# Editing a minibinder against TssJ

The surface this minibinder covers on TssJ, a lipoprotein of the bacterial type VI secretion system, is a patch of β-strands bordered by loops, one rich in proline. It mixes hydrophobic and charged side chains, and the 86-residue binder meets it mainly with its second and third helices.

Target sequence: MGWFLSLCLLVAGCATDRRSMLSAQNSEASLEERWGIKVLSIRLSAEGHMIDFRYRVLDPEKAVPLFDRNIKPYLVDEATGAMFTVPEPPKIGALRNTRKPQSERNYFILFANPGRYMQKGKSVTVVVGDFRAEHLVVE

Starting binder: DEEFEKKVEELAEELLSKVIKVVLKRAKKGMSKEQIIKIIMNASIEVVGKYDLEDDLAAEVIKKLMSILVRVFEKYGLEGLEKLLQ

Predicted complex (target, then binder):
Amino acid sequence: MGWFLSLCLLVAGCATDRRSMLSAQNSEASLEERWGIKVLSIRLSAEGHMIDFRYRVLDPEKAVPLFDRNIKPYLVDEATGAMFTVPEPPKIGALRNTRKPQSERNYFILFANPGRYMQKGKSVTVVVGDFRAEHLVVE
Amino acid sequence: DEEFEKKVEELAEELLSKVIKVVLKRAKKGMSKEQIIKIIMNASIEVVGKYDLEDDLAAEVIKKLMSILVRVFEKYGLEGLEKLLQ
């Protein structure tokens, strides 16, 4: 009688752990499956005045929308709703890649961080049109 | 990669004077700190963007120029930038 109860508890515990792992894997797999990219990092740079988002293209055909120069990327502070944009001086195309993506290559988006308002440890979303990389923790 | 980082440092040193000249033409002593930092950022992007650099290299050079110029500006103001030209 007691052994069946112990077995049931073990199964319930394993199911909970696997569900949490599957949820995290599905989120990462969703970006790879839908957009053909893998997030590498999001970090403060330039004495805290820029935010550097790095990603790798795994499937260039799926990643094409990220490279559309008519779509302006932005970064959102999830706690406050504050938005951060890519600096675009008139003579320079972007601090982001807009050329045809290539497989197994790393790419970036540089956002301005006026006043150093964005800080390490904050949770953010990178947005490019329909693309959303959510719940990234700034390093 | 040590070769990549050395190239970033060399290009930043080479372009530093050009960026400072652009900043000093645009910045006025009545401007806020944030306005001048934006000028530094835009000048770094514009100057680096005139070269046919790979995207990763250009980004790292821009970030390096920003780090040098903002640090000097925040500590020593526009006079600090002028002294870097000398």

All structures and binding outcomes here are computed rather than measured. Each variant carries one edit and is compared with the incumbent, the best design so far, which stays in place unless a variant beats it.

## N42I

What happens when the binder's N42, in helix 2, becomes isoleucine?

Result: Predicted affinity is about the same. Asparagine only grazes the target's P87, while isoleucine rests against P89. Hydrophobic side chains generally suit proline rings, but this contact brings no clear benefit.

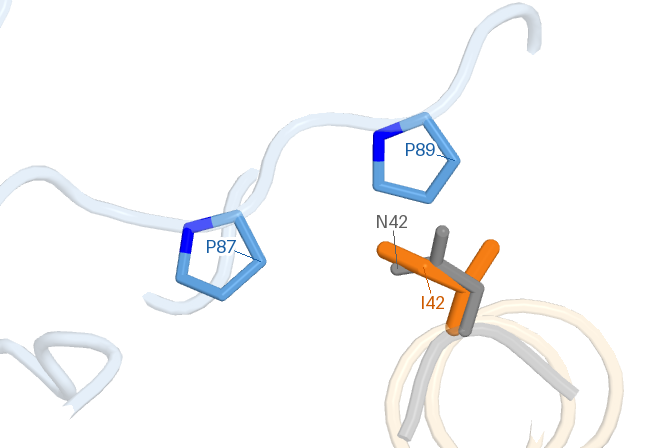
N42I near the target's P87 and P89, with the old side chain gray, the new one orange and target residues blue. Throughout, dashed lines are the polar contacts of just the one model drawn; the discussion ignores those that don't recur across predictions.

## R71D

How does reversing the charge of the binder's R71, in helix 3, play out?

Result: Computed binding goes down. Arginine forms a salt bridge with the target's E47, whereas aspartate makes no lasting contact. Replacing that attraction with a second acid probably explains the loss.

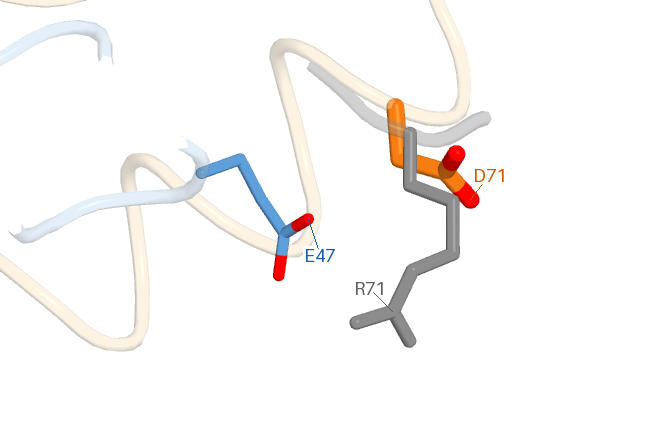
R71D beside the target's E47.

## N42A

What does alanine do at binder position 42?

Result: The edit is predicted to diminish binding. Asparagine skims the target's P87, and alanine skims P87 and E88. The binder also shifts on the target, so these faint contacts offer no clear explanation.

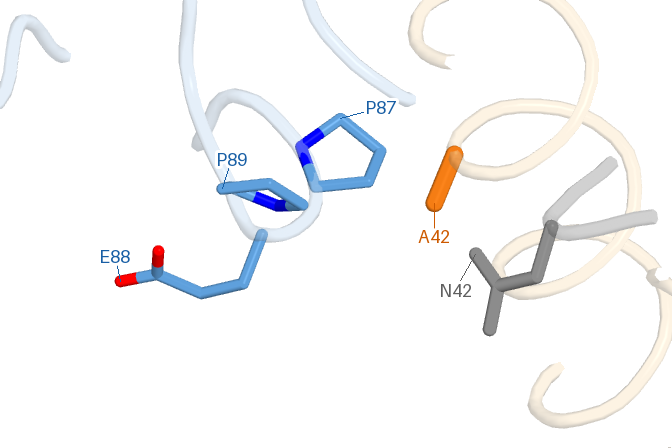
N42A with the target's P87, E88 and P89.

## A59Q

How does glutamine fare in place of the binder's A59, in helix 3?

Result: Predicted affinity decreases sharply. Alanine sits against the target's F108. Glutamine keeps that contact, reaches L110 and hydrogen-bonds to R54, but fitting a longer, polar side chain against this hydrophobic patch may cost more than those contacts return.

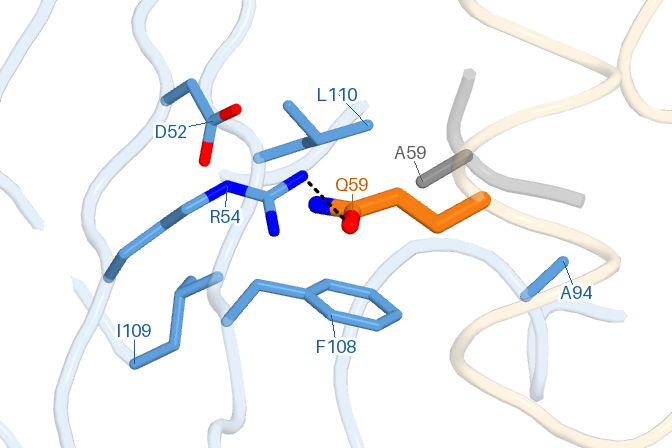
A59Q among target residues including R54, F108 and L110.

## I37T

What if the binder's I37, in helix 2, becomes threonine?

Result: Computed binding goes down. Both side chains touch the target's H49, but threonine is smaller and more polar, so it probably covers the histidine ring less well.

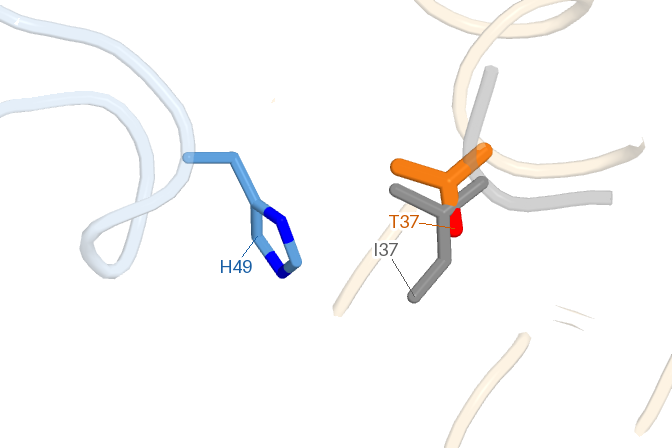
I37T next to the target's H49.

## I45A

What follows from trimming the binder's I45, in helix 2, to alanine?

Result: This is predicted to diminish binding greatly. Isoleucine nestles among the target's P87, P89, I92 and L95, while alanine reaches only P89. A hydrophobic hollow in the loop is likely left unfilled.

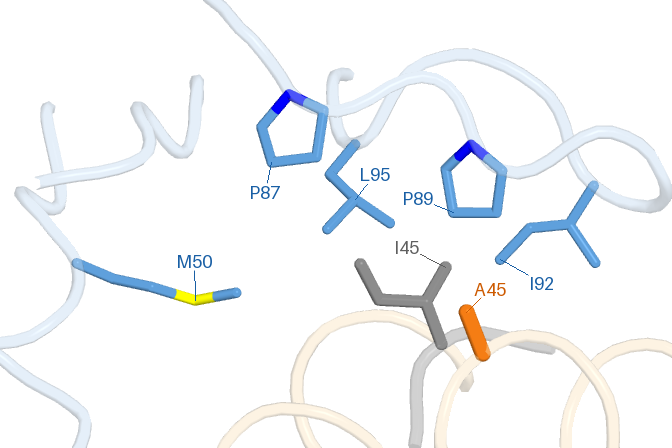
I45A with the target's M50, P87, P89, I92 and L95.

## E82D

What does shortening the binder's E82, in helix 4, do?

Result: Predicted affinity hardly moves. Neither acid makes a persistent contact with the target, and the charge is preserved.

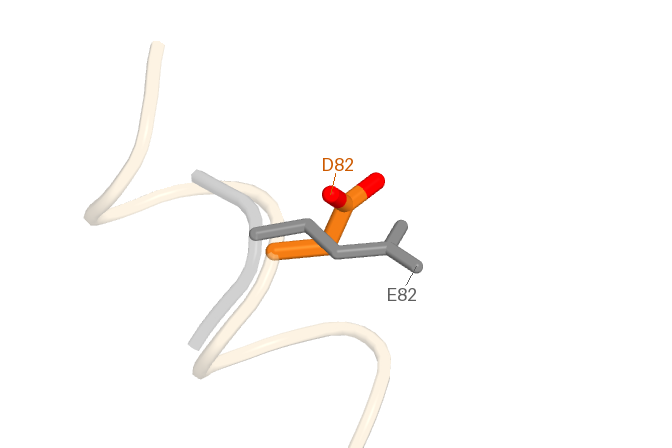
E82D, with no target residue close enough to draw.

## A59P

How does proline perform at binder position 59?

Result: Predicted affinity decreases. Proline retains alanine's contact with the target's F108 and adds L110, while the binder's D55 loses touch with F108. Its ring may crowd the site, and proline can also strain a helix.

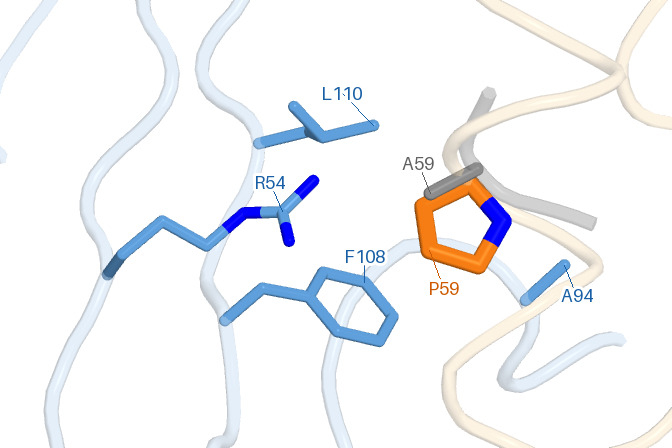
A59P near the target's R54, A94, F108 and L110.

## V70I

What comes of swapping the binder's V70, in helix 3, for isoleucine?

Result: The swap is predicted to boost binding, and this variant becomes the incumbent. Valine touches the target's H49, while isoleucine spans both H49 and E47. The extra carbon plausibly fills spare room, although the binder's M41 loses contact with the target's M50.

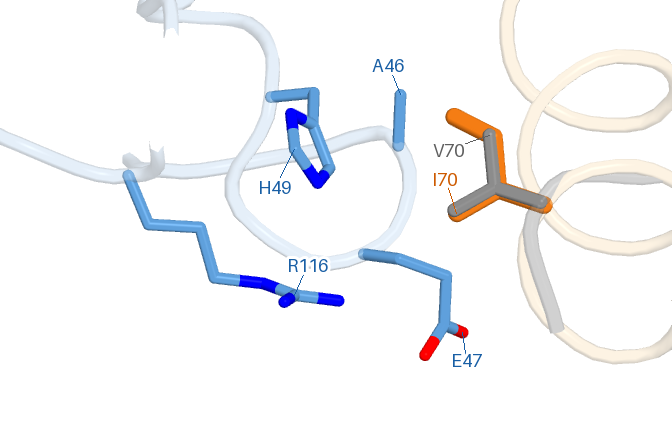
V70I with the target's A46, E47, H49 and R116.

## D56E

What happens when the binder's D56, in helix 3, lengthens to glutamate?

Result: Computed binding stays about level. Aspartate brushes the target's F108, whereas glutamate forms a salt bridge with R54. The binder's E60 already pairs with that arginine in the starting design, so another partner may add little.

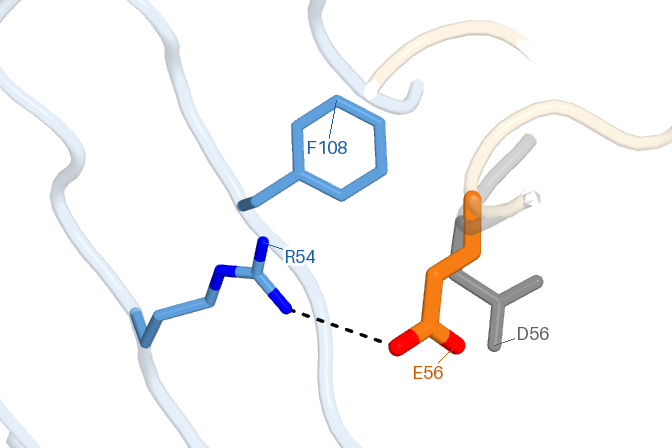
D56E beside the target's R54 and F108.

## K63H

How does histidine compare with the binder's K63, in helix 3?

Result: Computed binding goes down steeply. Lysine lies against the target's L110 and forms a salt bridge with its D52, despite the like-charged R54 nearby. Histidine keeps L110 and hydrogen-bonds to the target's S45 and D52, but a mostly neutral ring is probably a poor substitute for the charge pair.

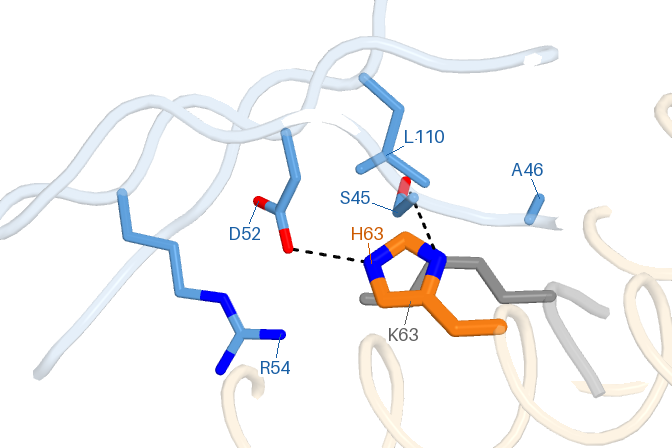
K63H among the target's S45, A46, D52, R54 and L110.

## I45V

What does valine do at binder position 45?

Result: Predicted affinity decreases substantially. In the incumbent, isoleucine contacts the target's P87 and L95. Valine touches P89, I92 and L95 but misses P87, as alanine does, which suggests that isoleucine's full reach matters.

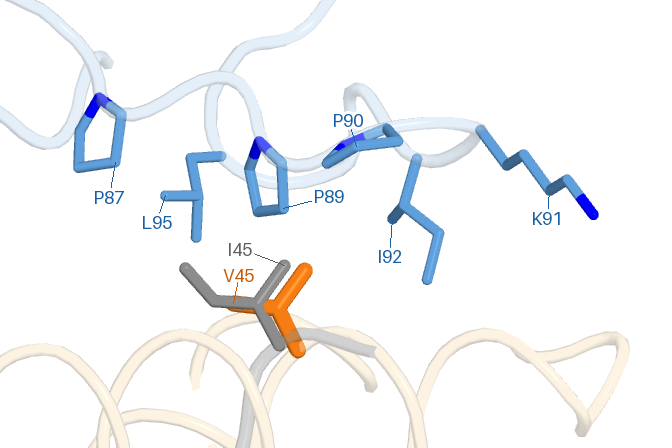
I45V with target loop residues including P87, P89, I92 and L95.

## E34R

What if the binder's E34, in helix 2, switches to arginine?

Result: Little changes in predicted affinity. Glutamate hydrogen-bonds to the backbone of the target's G115, while arginine leans on P114. This edge of the site seems to tolerate either charge.

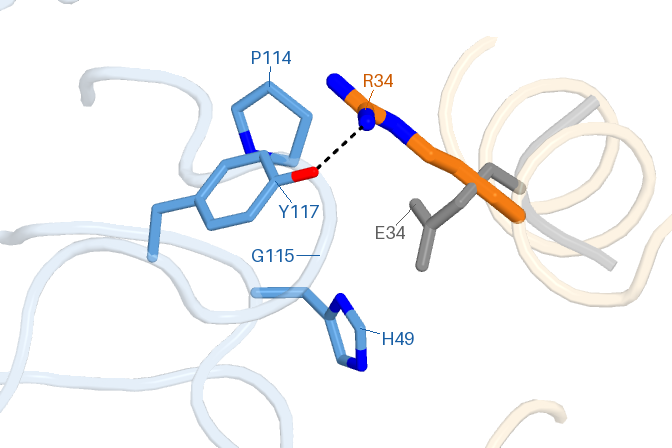
E34R near the target's H49, P114, G115 and Y117.

## A59Y

How does tyrosine fare at binder position 59?

Result: It is predicted to diminish binding severely. Beyond alanine's contact with the target's F108, tyrosine touches L95, R96 and L110 and hydrogen-bonds to the backbone of A94 and R96. The binder's D55 loses F108 as D56 gains it. Every larger residue tried here lowers predicted affinity, suggesting that space is tight.

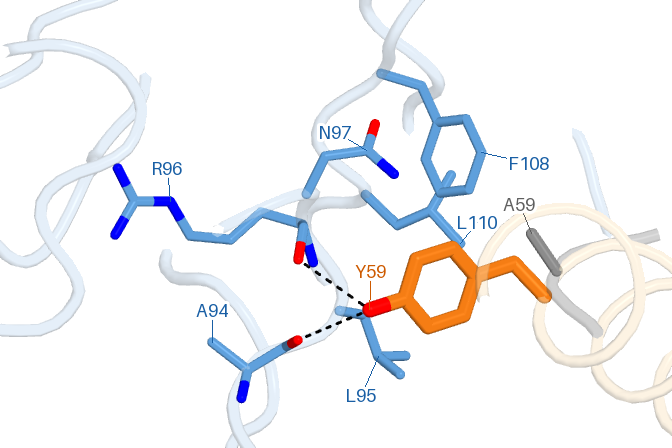
A59Y among target residues including A94, L95, R96, F108 and L110.

## E74F

What follows when the binder's E74, in helix 3, becomes phenylalanine?

Result: Computed binding goes down. Glutamate forms a salt bridge with the target's R116, whereas the ring only grazes R116 and H49. It apparently buries too little surface to replace the charge pair.

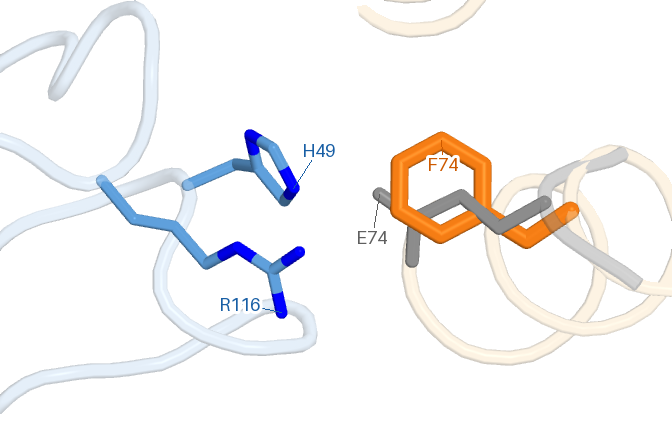
E74F beside the target's H49 and R116.

## D55E

What does glutamate do in place of the binder's D55, in helix 3?

Result: Predicted affinity increases greatly, and this variant becomes the incumbent, with V70I retained. Aspartate touches the target's F108 and hydrogen-bonds to N97. Glutamate keeps F108, lies along R96 and hydrogen-bonds to T98.

Other contacts rearrange too. The binder's D56 takes over the bond to N97, and its G49 forms a backbone-to-backbone hydrogen bond with the target's K91. In helix 2, M41 trades the target's P87 and A112 for H49, and I45 loses L95. The longer acid may let the binder settle more snugly against this loop.

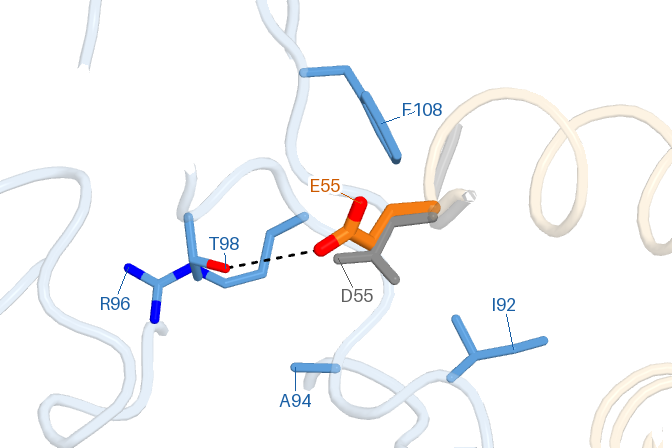
D55E, with the old binder overlaid on the new pose, near the target's I92, A94, R96, T98 and F108.

## R71H

How does histidine perform at binder position 71?

Result: Computed binding is essentially unchanged. In this incumbent, arginine rests against the target's E47 without a salt bridge, and histidine barely reaches it. There may be little to lose, and unlike aspartate, histidine brings no negative charge.

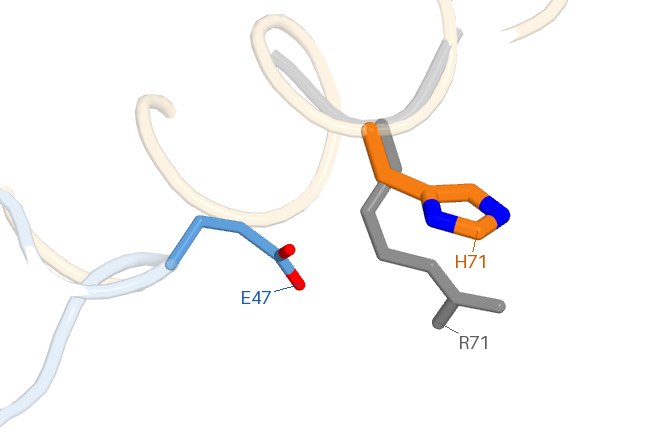
R71H next to the target's E47.

## D52A

What happens when the binder's own D52, in the loop before helix 3, becomes alanine?

Result: Predicted affinity holds roughly steady. Both residues make only glancing contact with the target's K91, so the acid appears dispensable.

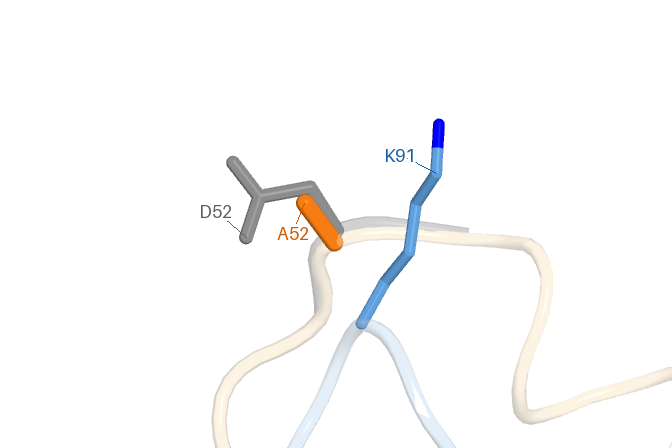
The binder's D52A near the target's K91.

## What the predictions favor against TssJ

The best design carries V70I and D55E. Its modelled interface is confident, and its predicted binding is far stronger than that of the starting binder.

Final binder: DEEFEKKVEELAEELLSKVIKVVLKRAKKGMSKEQIIKIIMNASIEVVGKYDLEEDLAAEVIKKLMSILIRVFEKYGLEGLEKLLQ

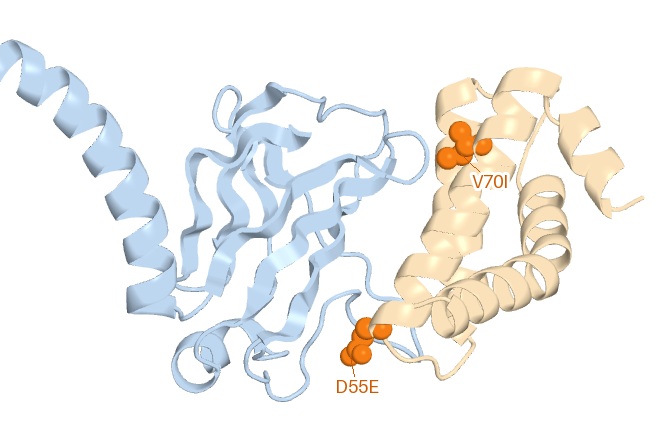
The final complex, with the target pale blue, the binder pale orange and the side chains that differ from the start as orange spheres.

The predictions favor closely fitted hydrophobic side chains: isoleucine at binder position 45 against the target's P87 and P89, and isoleucines at 37 and 70 against its H49. Position 59, facing the target's F108, does best as a small alanine.

Among polar residues, they favor glutamate at binder position 55 to reach the target's R96 and T98, lysine at 63 for its D52, and glutamate at 74 for its R116. Binder positions 34, 52, 56 and 82 tolerate the substitutions tried.

The changes to avoid are shrinking binder residue 45, enlarging 59, putting threonine at 37 or alanine at 42, placing an acid at 71 beside the target's E47, and giving up the salt bridges at 63 and 74. Extra contacts alone are a poor guide, because this target appears to reward the right size and charge at each position.